# Fitting a minibinder to a MarR family regulator

How do you grip a protein surface where acidic side chains sit among greasy ones and exposed backbone? Burying a nonpolar group is usually favorable, but a polar group stripped of water needs a new partner. That is the problem at this site on a MarR family DNA-binding transcriptional regulator from Oscillospiraceae.

The target sequence: MELNDCINFELNSVQNAVFNYFKGKLSPYDVTPIQYALLKCLWTEDMQTPTQLAQTLHLDTSSITGILARLEKKELIERIYNQQDRRSIHVHLLESGVALQKPIEDAIMEANKEIITGIDPEDYKFFRSQLKIIEANAKSK

The starting 94-residue minibinder: GEEESEEDKKARKELKKAIKEAVKEIKEKLKGLPESELVEEAKGKIRSLERIYDFLDDGGRPDFAEMAKSVERYIYEAESYAQEAIEAAEESLQ

The predicted pose of the binder on its target:
């Protein structure tokens, strides 16, 4: 088996290229891919808790806390707490964080279209379904 | 101390009322519309408003002036998405 025929190596190579491509698309907005993912959660539904965000993003508590601190320092979000329950923290989009939604979503939409250039839409849909099967097989072992 | 000011009590009550009325009206506009990205966007803004309502109802004490701006923005966006969804559905019938 050639190294390039190993699915682990091939997927890692593709992931690295795709990650760097999207990182480049986000850099004009001073937002990393994981910061984008967190903002996307809030653009969909504001006022989520750090626990809810961590669960959605498949991150542990320390990782989510670090990302929130960086976004708060950039004044894109704020963490607000319930005076009756200090452990109840809610993450709220600030105006500058709201303003990033349109340009970033447009850039991400264009990037997703560009990176699949030359792939038939039905073939791409099938490819995505096969990726889900591979992921399920890997997790079942 | 831990007591909420009369000004803040009034702001809390007014915001909760505004959210409840707006969400009810917007949900009625969305009723019966086919699934679409516009409908899902409107629903997302409604969910954001409902989370704000619940936060206020649970005794949360935000900066009320800033929260009022967010509520006003989400209502406007939800109404705009709902109206666009209505117009898109009406055009598809022609």
């Amino acid at each position: 088996m050639e190294l390039n025929d190993c699915i682990n190596f091939e997927l890692n190579s593709v992931q690295n290229a795709v990650f760097n491509y999207f990182k480049g698309k986000l850099s004009p907005y001073d937002v990393t891919p994981i910061q984008y993912a967190l903002l996307k959660c809030l653009w969909t539904e504001d006022m989520q808790t750090p626990t809810q965000l961590a669960q959605t993003l498949h991150l542990d508590t320390s990782s989510i806390t670090g990302i929130l601190a960086r976004l708060e320092k950039k004044e894109l979000i704020e963490r607000i707490y319930n005076q009756q329950d200090r452990r109840s923290i809610h993450v709220h989009l600030l105006e500058s964080g709201v303003a990033l939604q349109k340009p970033i979503e447009d850039a991400i939409m264009e990037a997703n279209k560009e990176i699949i250039t030359g792939i038939d839409p039905e073939d791409y849909k099938f490819f995505r379904s096969q990726l889900k099967i591979i992921e399920a097989n890997a997790k079942s072992k | 101390g831990e007591e909420e000011s009369e000004e803040d009590k009034k702001a809390r009550k007014e915001l909760k009322k505004a959210i409840k009325e707006a969400v009810k009206e917007i949900k009625e506009k969305l009723k019966g519309l086919p699934e679409s990205e516009l409908v899902e966007e409107a629903k997302g803004k409604i969910r954001s408003l409902e989370r704000i309502y619940d936060f206020l109802d649970d005794g949360g004490r935000p900066d009320f002036a800033e929260m009022a701006k967010s509520v006003e923005r989400y209502i406007y966006e939800a109404e705009s998405y709902a109206q666009e969804a209505i117009e898109a559905a009406e055009e598809s019938l022609q």

Every structure here, and every verdict on binding, comes from computation rather than measurement. Each variant makes one substitution in the template, meaning the best design so far, and is compared with it.

1. Say we put R51E into the binder: gain, loss, or no real change? A large predicted loss. From helix 2, the binder's R51 lies against target E45, M47 and Q48, forming a salt bridge with E45 and a hydrogen bond with target Q52. With glutamate there, no reliable bound arrangement emerges, plausibly because one acid now faces another.

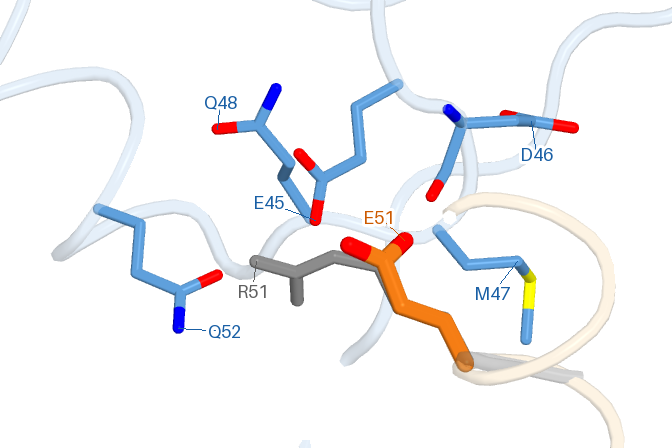
R51E laid onto the template's pose, with the old side chain gray, the new one orange, and target E45, D46, M47, Q48 and Q52 blue. Only one of the repeated predictions is pictured each time, with dashes for its possible hydrogen bonds; the discussion ignores those that don't recur across predictions.

2. Any binding penalty from R47N? None is predicted, and no bonus either. Asparagine at this helix 2 position still touches target E45 but gives up arginine's salt bridge to it. That bridge appears dispensable, though the template keeps R47.

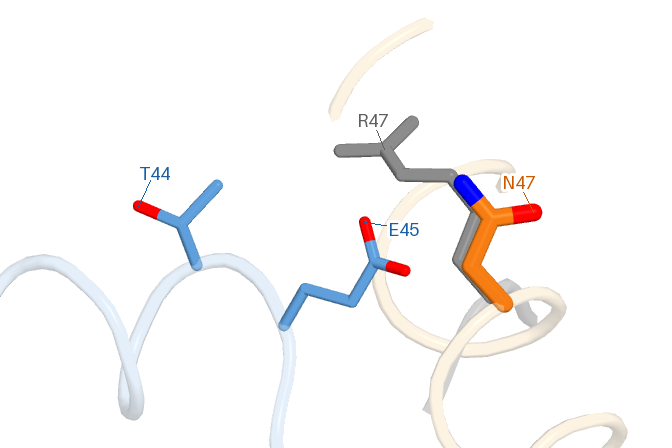
R47N beside target T44 and E45.

3. Does E66R weaken the interaction? No, the modelled interaction tightens. On helix 3, the binder's E66 sits near a like charge, target E95. Arginine instead rests against target E78, H92 and L94 and makes a salt bridge with E78, apparently trading repulsion for attraction. E66R joins the template.

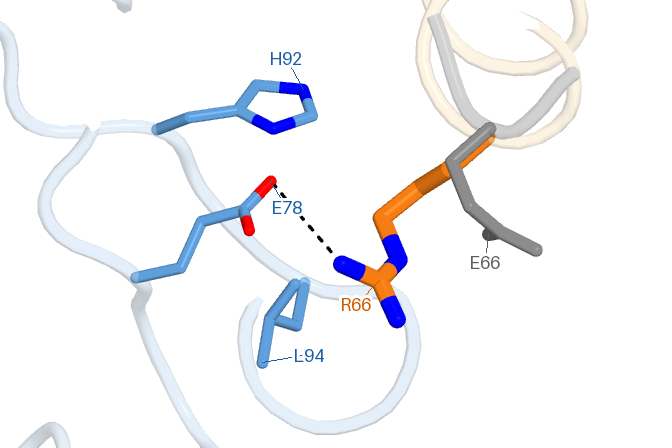
E66R with target E78, H92 and L94.

4. What's the binding outcome of R47K? No meaningful shift in the prediction. Lysine keeps the positive charge and the contact with target E45, but not the salt bridge, while binder P62 picks up a contact with target I80. Again the bridge seems to matter little, and the template stands.

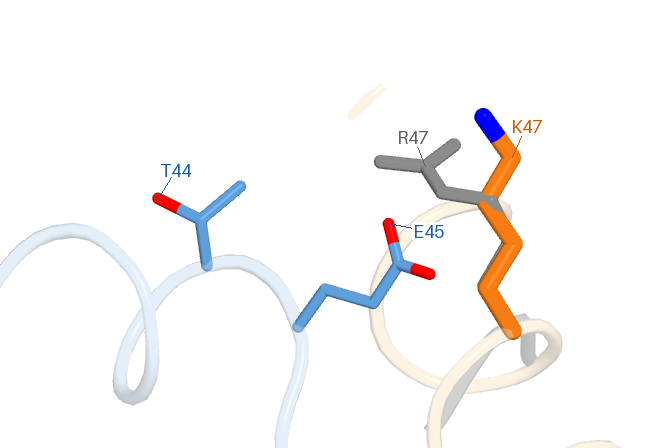
R47K beside target T44 and E45.

5. Is R66A an upgrade? No, a predicted downgrade. Alanine is too short to keep arginine's contacts with target E78, H92 and L94, including the salt bridge. This suggests that R66 contributes something of its own, beyond removing an awkward negative charge.

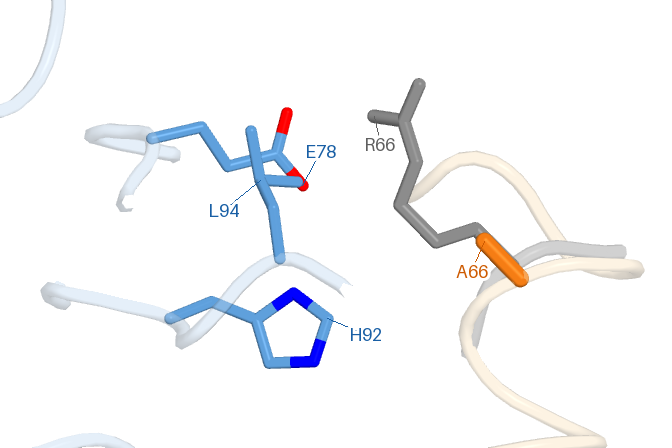
R66A with target E78, H92 and L94.

6. Does the G60R variant bind more tightly than the template? No, predicted binding is far weaker. This loop glycine only grazes target N82, whereas arginine leans on it and hydrogen-bonds to target S88 and H90. Meanwhile, binder F55 and R61 lose contact with target Y81 and Q83, respectively, and the backbone of binder D58 loses its hydrogen bond to target N82. The loop may need glycine's small size or flexibility.

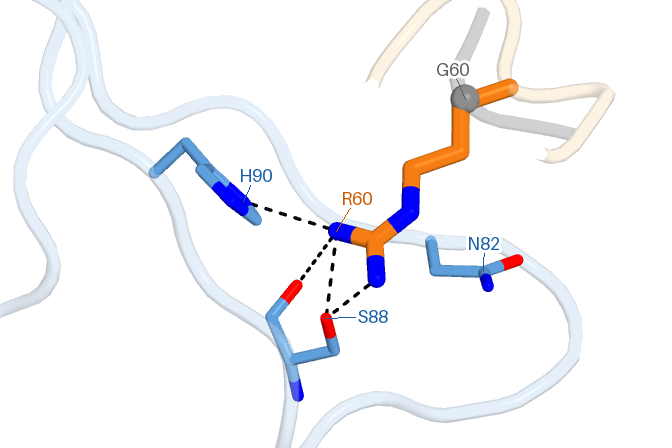
G60R among target N82, S88 and H90.

7. Suppose we build in M67L: does binding rise, fall or hold? It falls sharply in the model. The binder's M67, on helix 3, touches both M47 and H92 of the target, while leucine keeps only H92. Binder K45 also loses its hydrogen bond to the target's W43 backbone, and binder F55 leaves target Y81. A branched side chain probably cannot match methionine's flexible reach.

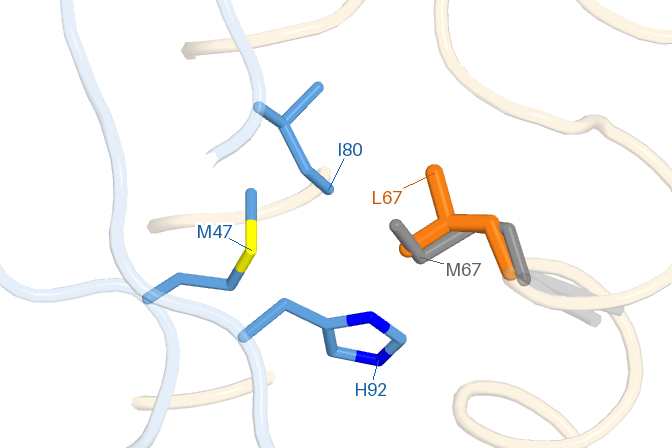
M67L with target M47, I80 and H92.

8. Is there a cost to I52L? Yes, a heavy predicted penalty. Either side chain at this helix 2 position meets target M47, but with leucine, binder R66 loses target H92, and binder M67 loses both target M47 and H92. Moving one branch point seems enough to unsettle the neighboring helix.

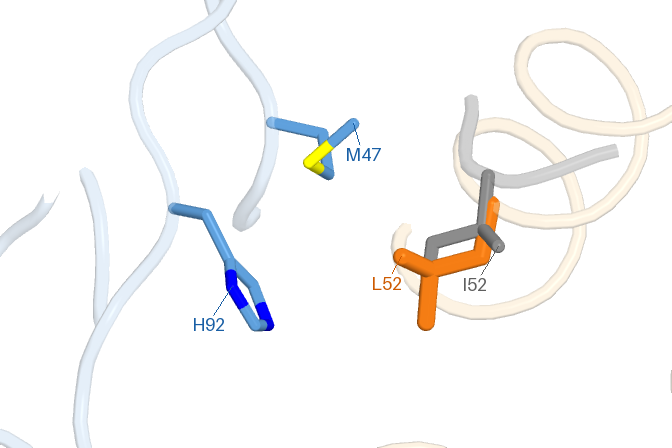
I52L near target M47 and H92.

9. Does R51I loosen the binder's hold? Yes, the computed interaction weakens greatly. Isoleucine still touches target E45 and M47 but can form neither the salt bridge nor a side-chain hydrogen bond. Binder P62 gains target I80, yet binder K45, S48 and R66 lose contacts with target W43, D46 and H92, respectively. Nonpolar contact alone looks insufficient here.

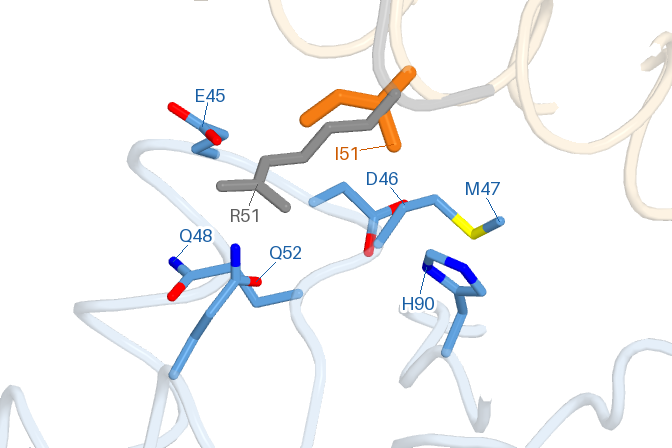
R51I with target E45, D46, M47, Q48, Q52 and H90.

10. What does R51E do now that the template carries R66? Predicted binding is again greatly reduced. Where arginine pairs with target E45 and Q52, glutamate leaves the complex without a dependable structure. The added grip on helix 3 apparently cannot offset the likely repulsion.

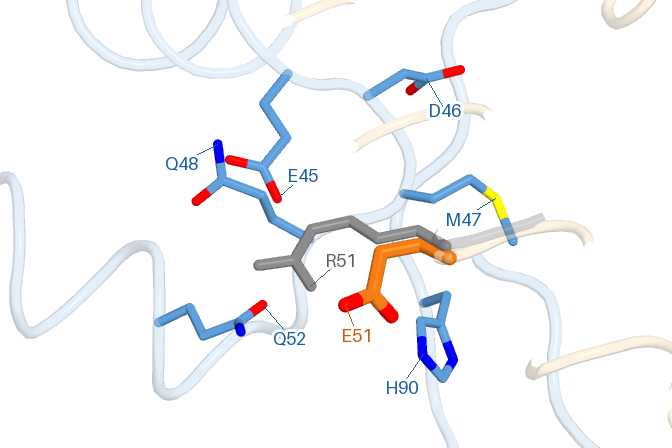
R51E with target E45, D46, M47, Q48, Q52 and H90.

11. Is R51D a step up? No, it is modelled as a big step down. Aspartate replaces the binder's salt bridge partner for target E45 with a like charge, and no convincing complex results. Shortening the acid does not help, which points to charge as the trouble.

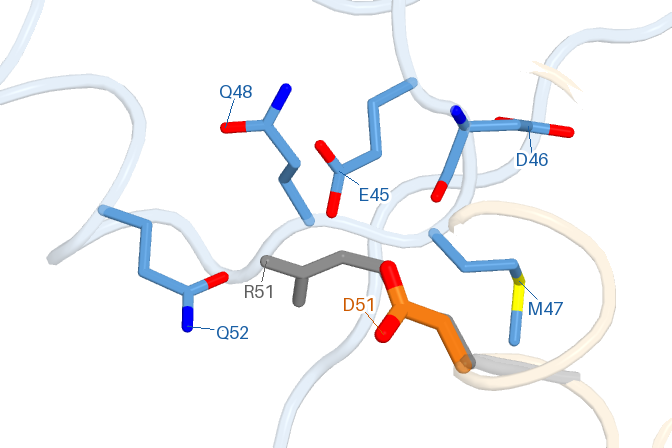
R51D laid onto the template's pose, beside target E45, D46, M47, Q48 and Q52.

12. Does E84A give tighter binding than the template? Yes, it is predicted to bind more tightly. Neither glutamate nor alanine at this helix 3 position makes lasting contact with the target, so the contacts do not explain the gain. Alanine's preference for helices might steady the fold. E84A is carried forward.

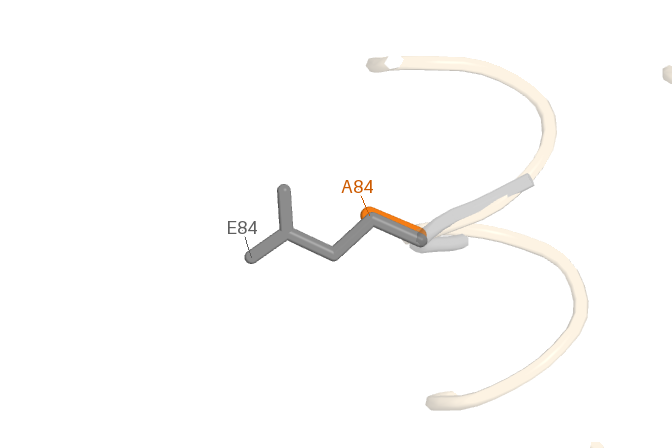
E84A, with no target residue close enough to draw.

13. Say we introduce K69S: gain, loss, or neither? No real change is predicted. The binder's K69, on helix 3, just brushes target E95, and serine has no consistent partner. So marginal a contact seems to be worth little, and the template keeps lysine.

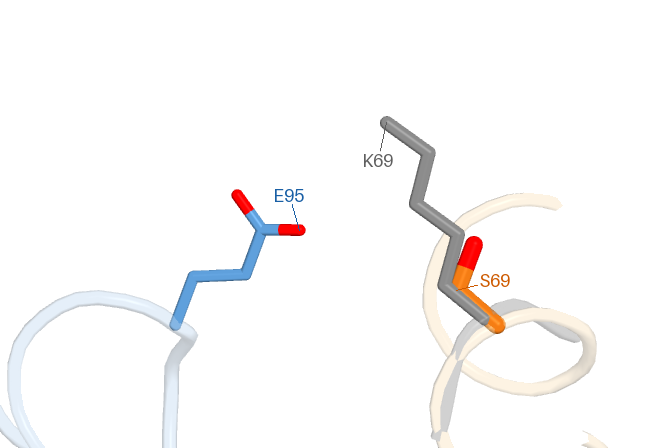
K69S near target E95.

14. Any penalty from S70L? Yes, a severe one in the prediction. The binder's S70, on helix 3, hydrogen-bonds to target H92, and with leucine the binder cannot be placed reliably. The missing hydroxyl, the added bulk or both could be responsible.

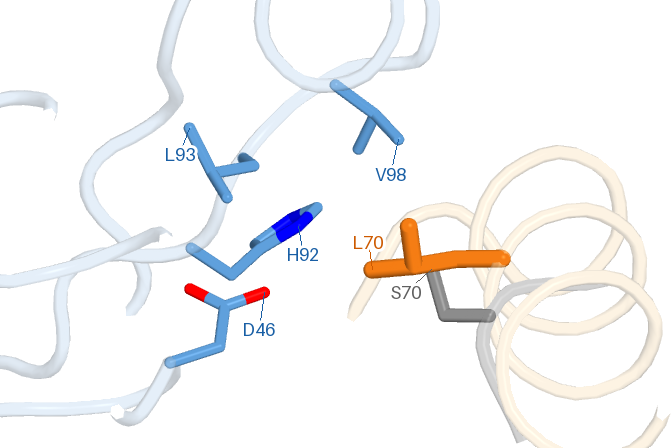
S70L among target D46, H92, L93 and V98.

15. Does R51N weaken the interaction? No, it is predicted to tighten. Asparagine gives up arginine's salt bridge and its contacts with target Q48 and Q52. It stays against target M47, however, and hydrogen-bonds to target E45 and the backbone of target D46. Set beside isoleucine and the two acids, this suggests the position needs a hydrogen bond donor more than a positive charge. R51N enters the template.

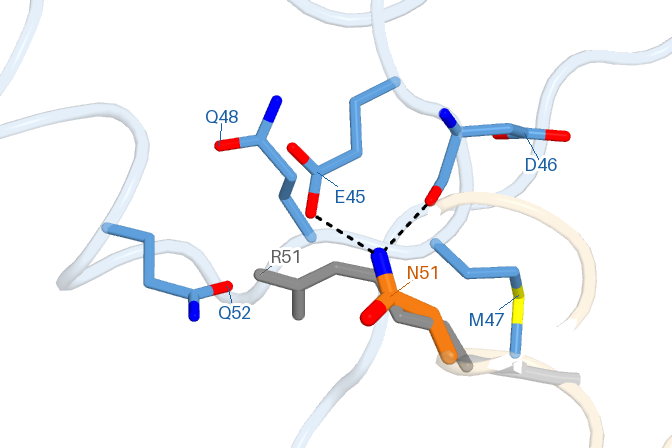
R51N with target E45, D46, M47, Q48 and Q52.

16. What comes of L93A? No meaningful shift in computed binding. This residue lies at the far end of the binder's helix 3, where neither side chain steadily engages the target. The template is unchanged.

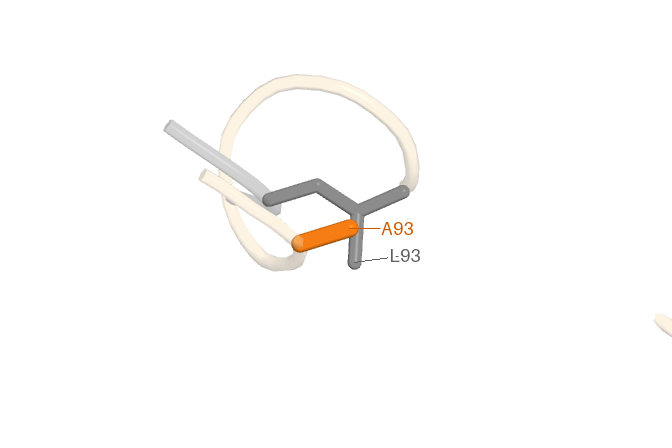
L93A, with no target residue near enough to show.

17. Is S92A an upgrade? No, the prediction makes it more of a sidegrade. Serine and alanine alike lack a regular target contact at this end of helix 3, so the interface has little to gain or lose. Serine stays.

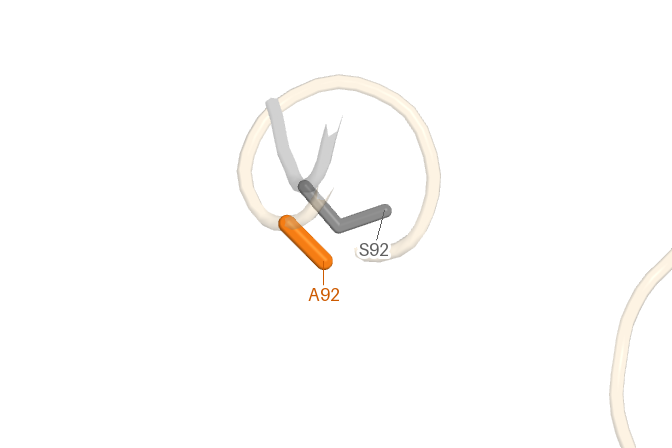
S92A, with no target residue within drawing range.

18. Does the R47P variant hold the target more tightly than the template does? No, binding is expected to be much weaker. Proline still touches target E45, without the salt bridge, but binder N51 and I52 both lose target M47, and binder K45 loses its bond to the target's W43 backbone. Since asparagine and lysine drop the same bridge harmlessly, the likely cause is proline distorting helix 2.

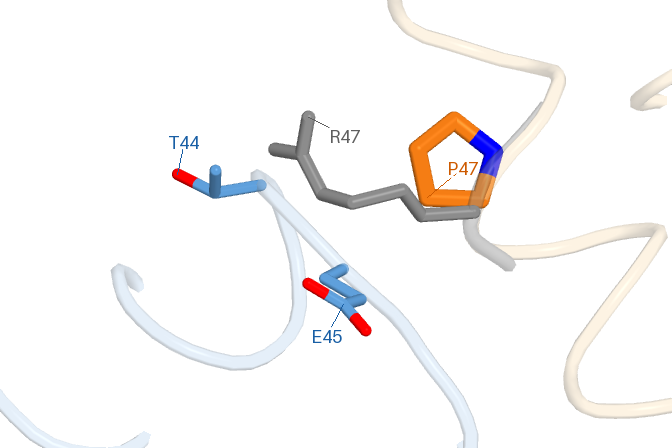
R47P beside target T44 and E45.

The best design carries R51N, E66R and E84A. Its interface is modelled with confidence, and it is predicted to bind far better than the starting design.

Its sequence: GEEESEEDKKARKELKKAIKEAVKEIKEKLKGLPESELVEEAKGKIRSLENIYDFLDDGGRPDFARMAKSVERYIYEAESYAQAAIEAAEESLQ

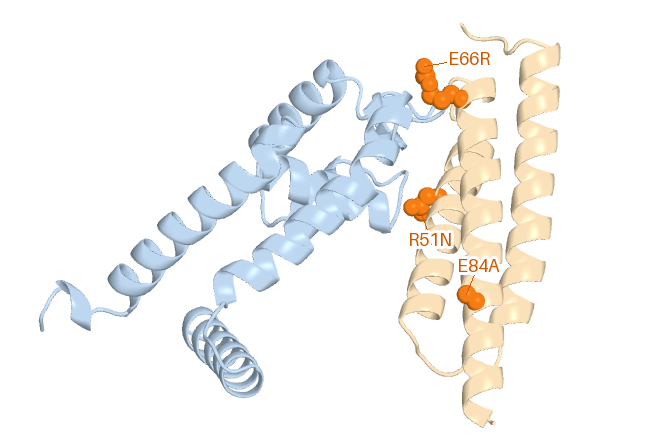
The whole final complex, with the target pale blue, the binder pale orange, and the side chains changed by R51N, E66R and E84A as orange spheres.

So what does this target want? The predictions favor a closely fitted nonpolar patch, with binder I52, F55 and M67 gathered around target M47. Shape appears to count as much as greasiness, since leucine is a poor stand-in at binder positions 52 and 67.

Around that patch, they favor well-placed polar groups on the binder: a hydrogen bond donor at 51, preferably asparagine, for target E45 and D46; arginine at 66 for target E78; and a small serine at 70 for target H92. Binder S48 and Y74 also hydrogen-bond to target D46, though no variant tests them. Away from the interface, alanine is preferred to glutamate at binder position 84.

The binder substitutions that the predictions most strongly discourage are an acid or isoleucine at 51, leucine at 52, 67 or 70, arginine in place of the loop glycine at 60, and proline at the otherwise tolerant position 47.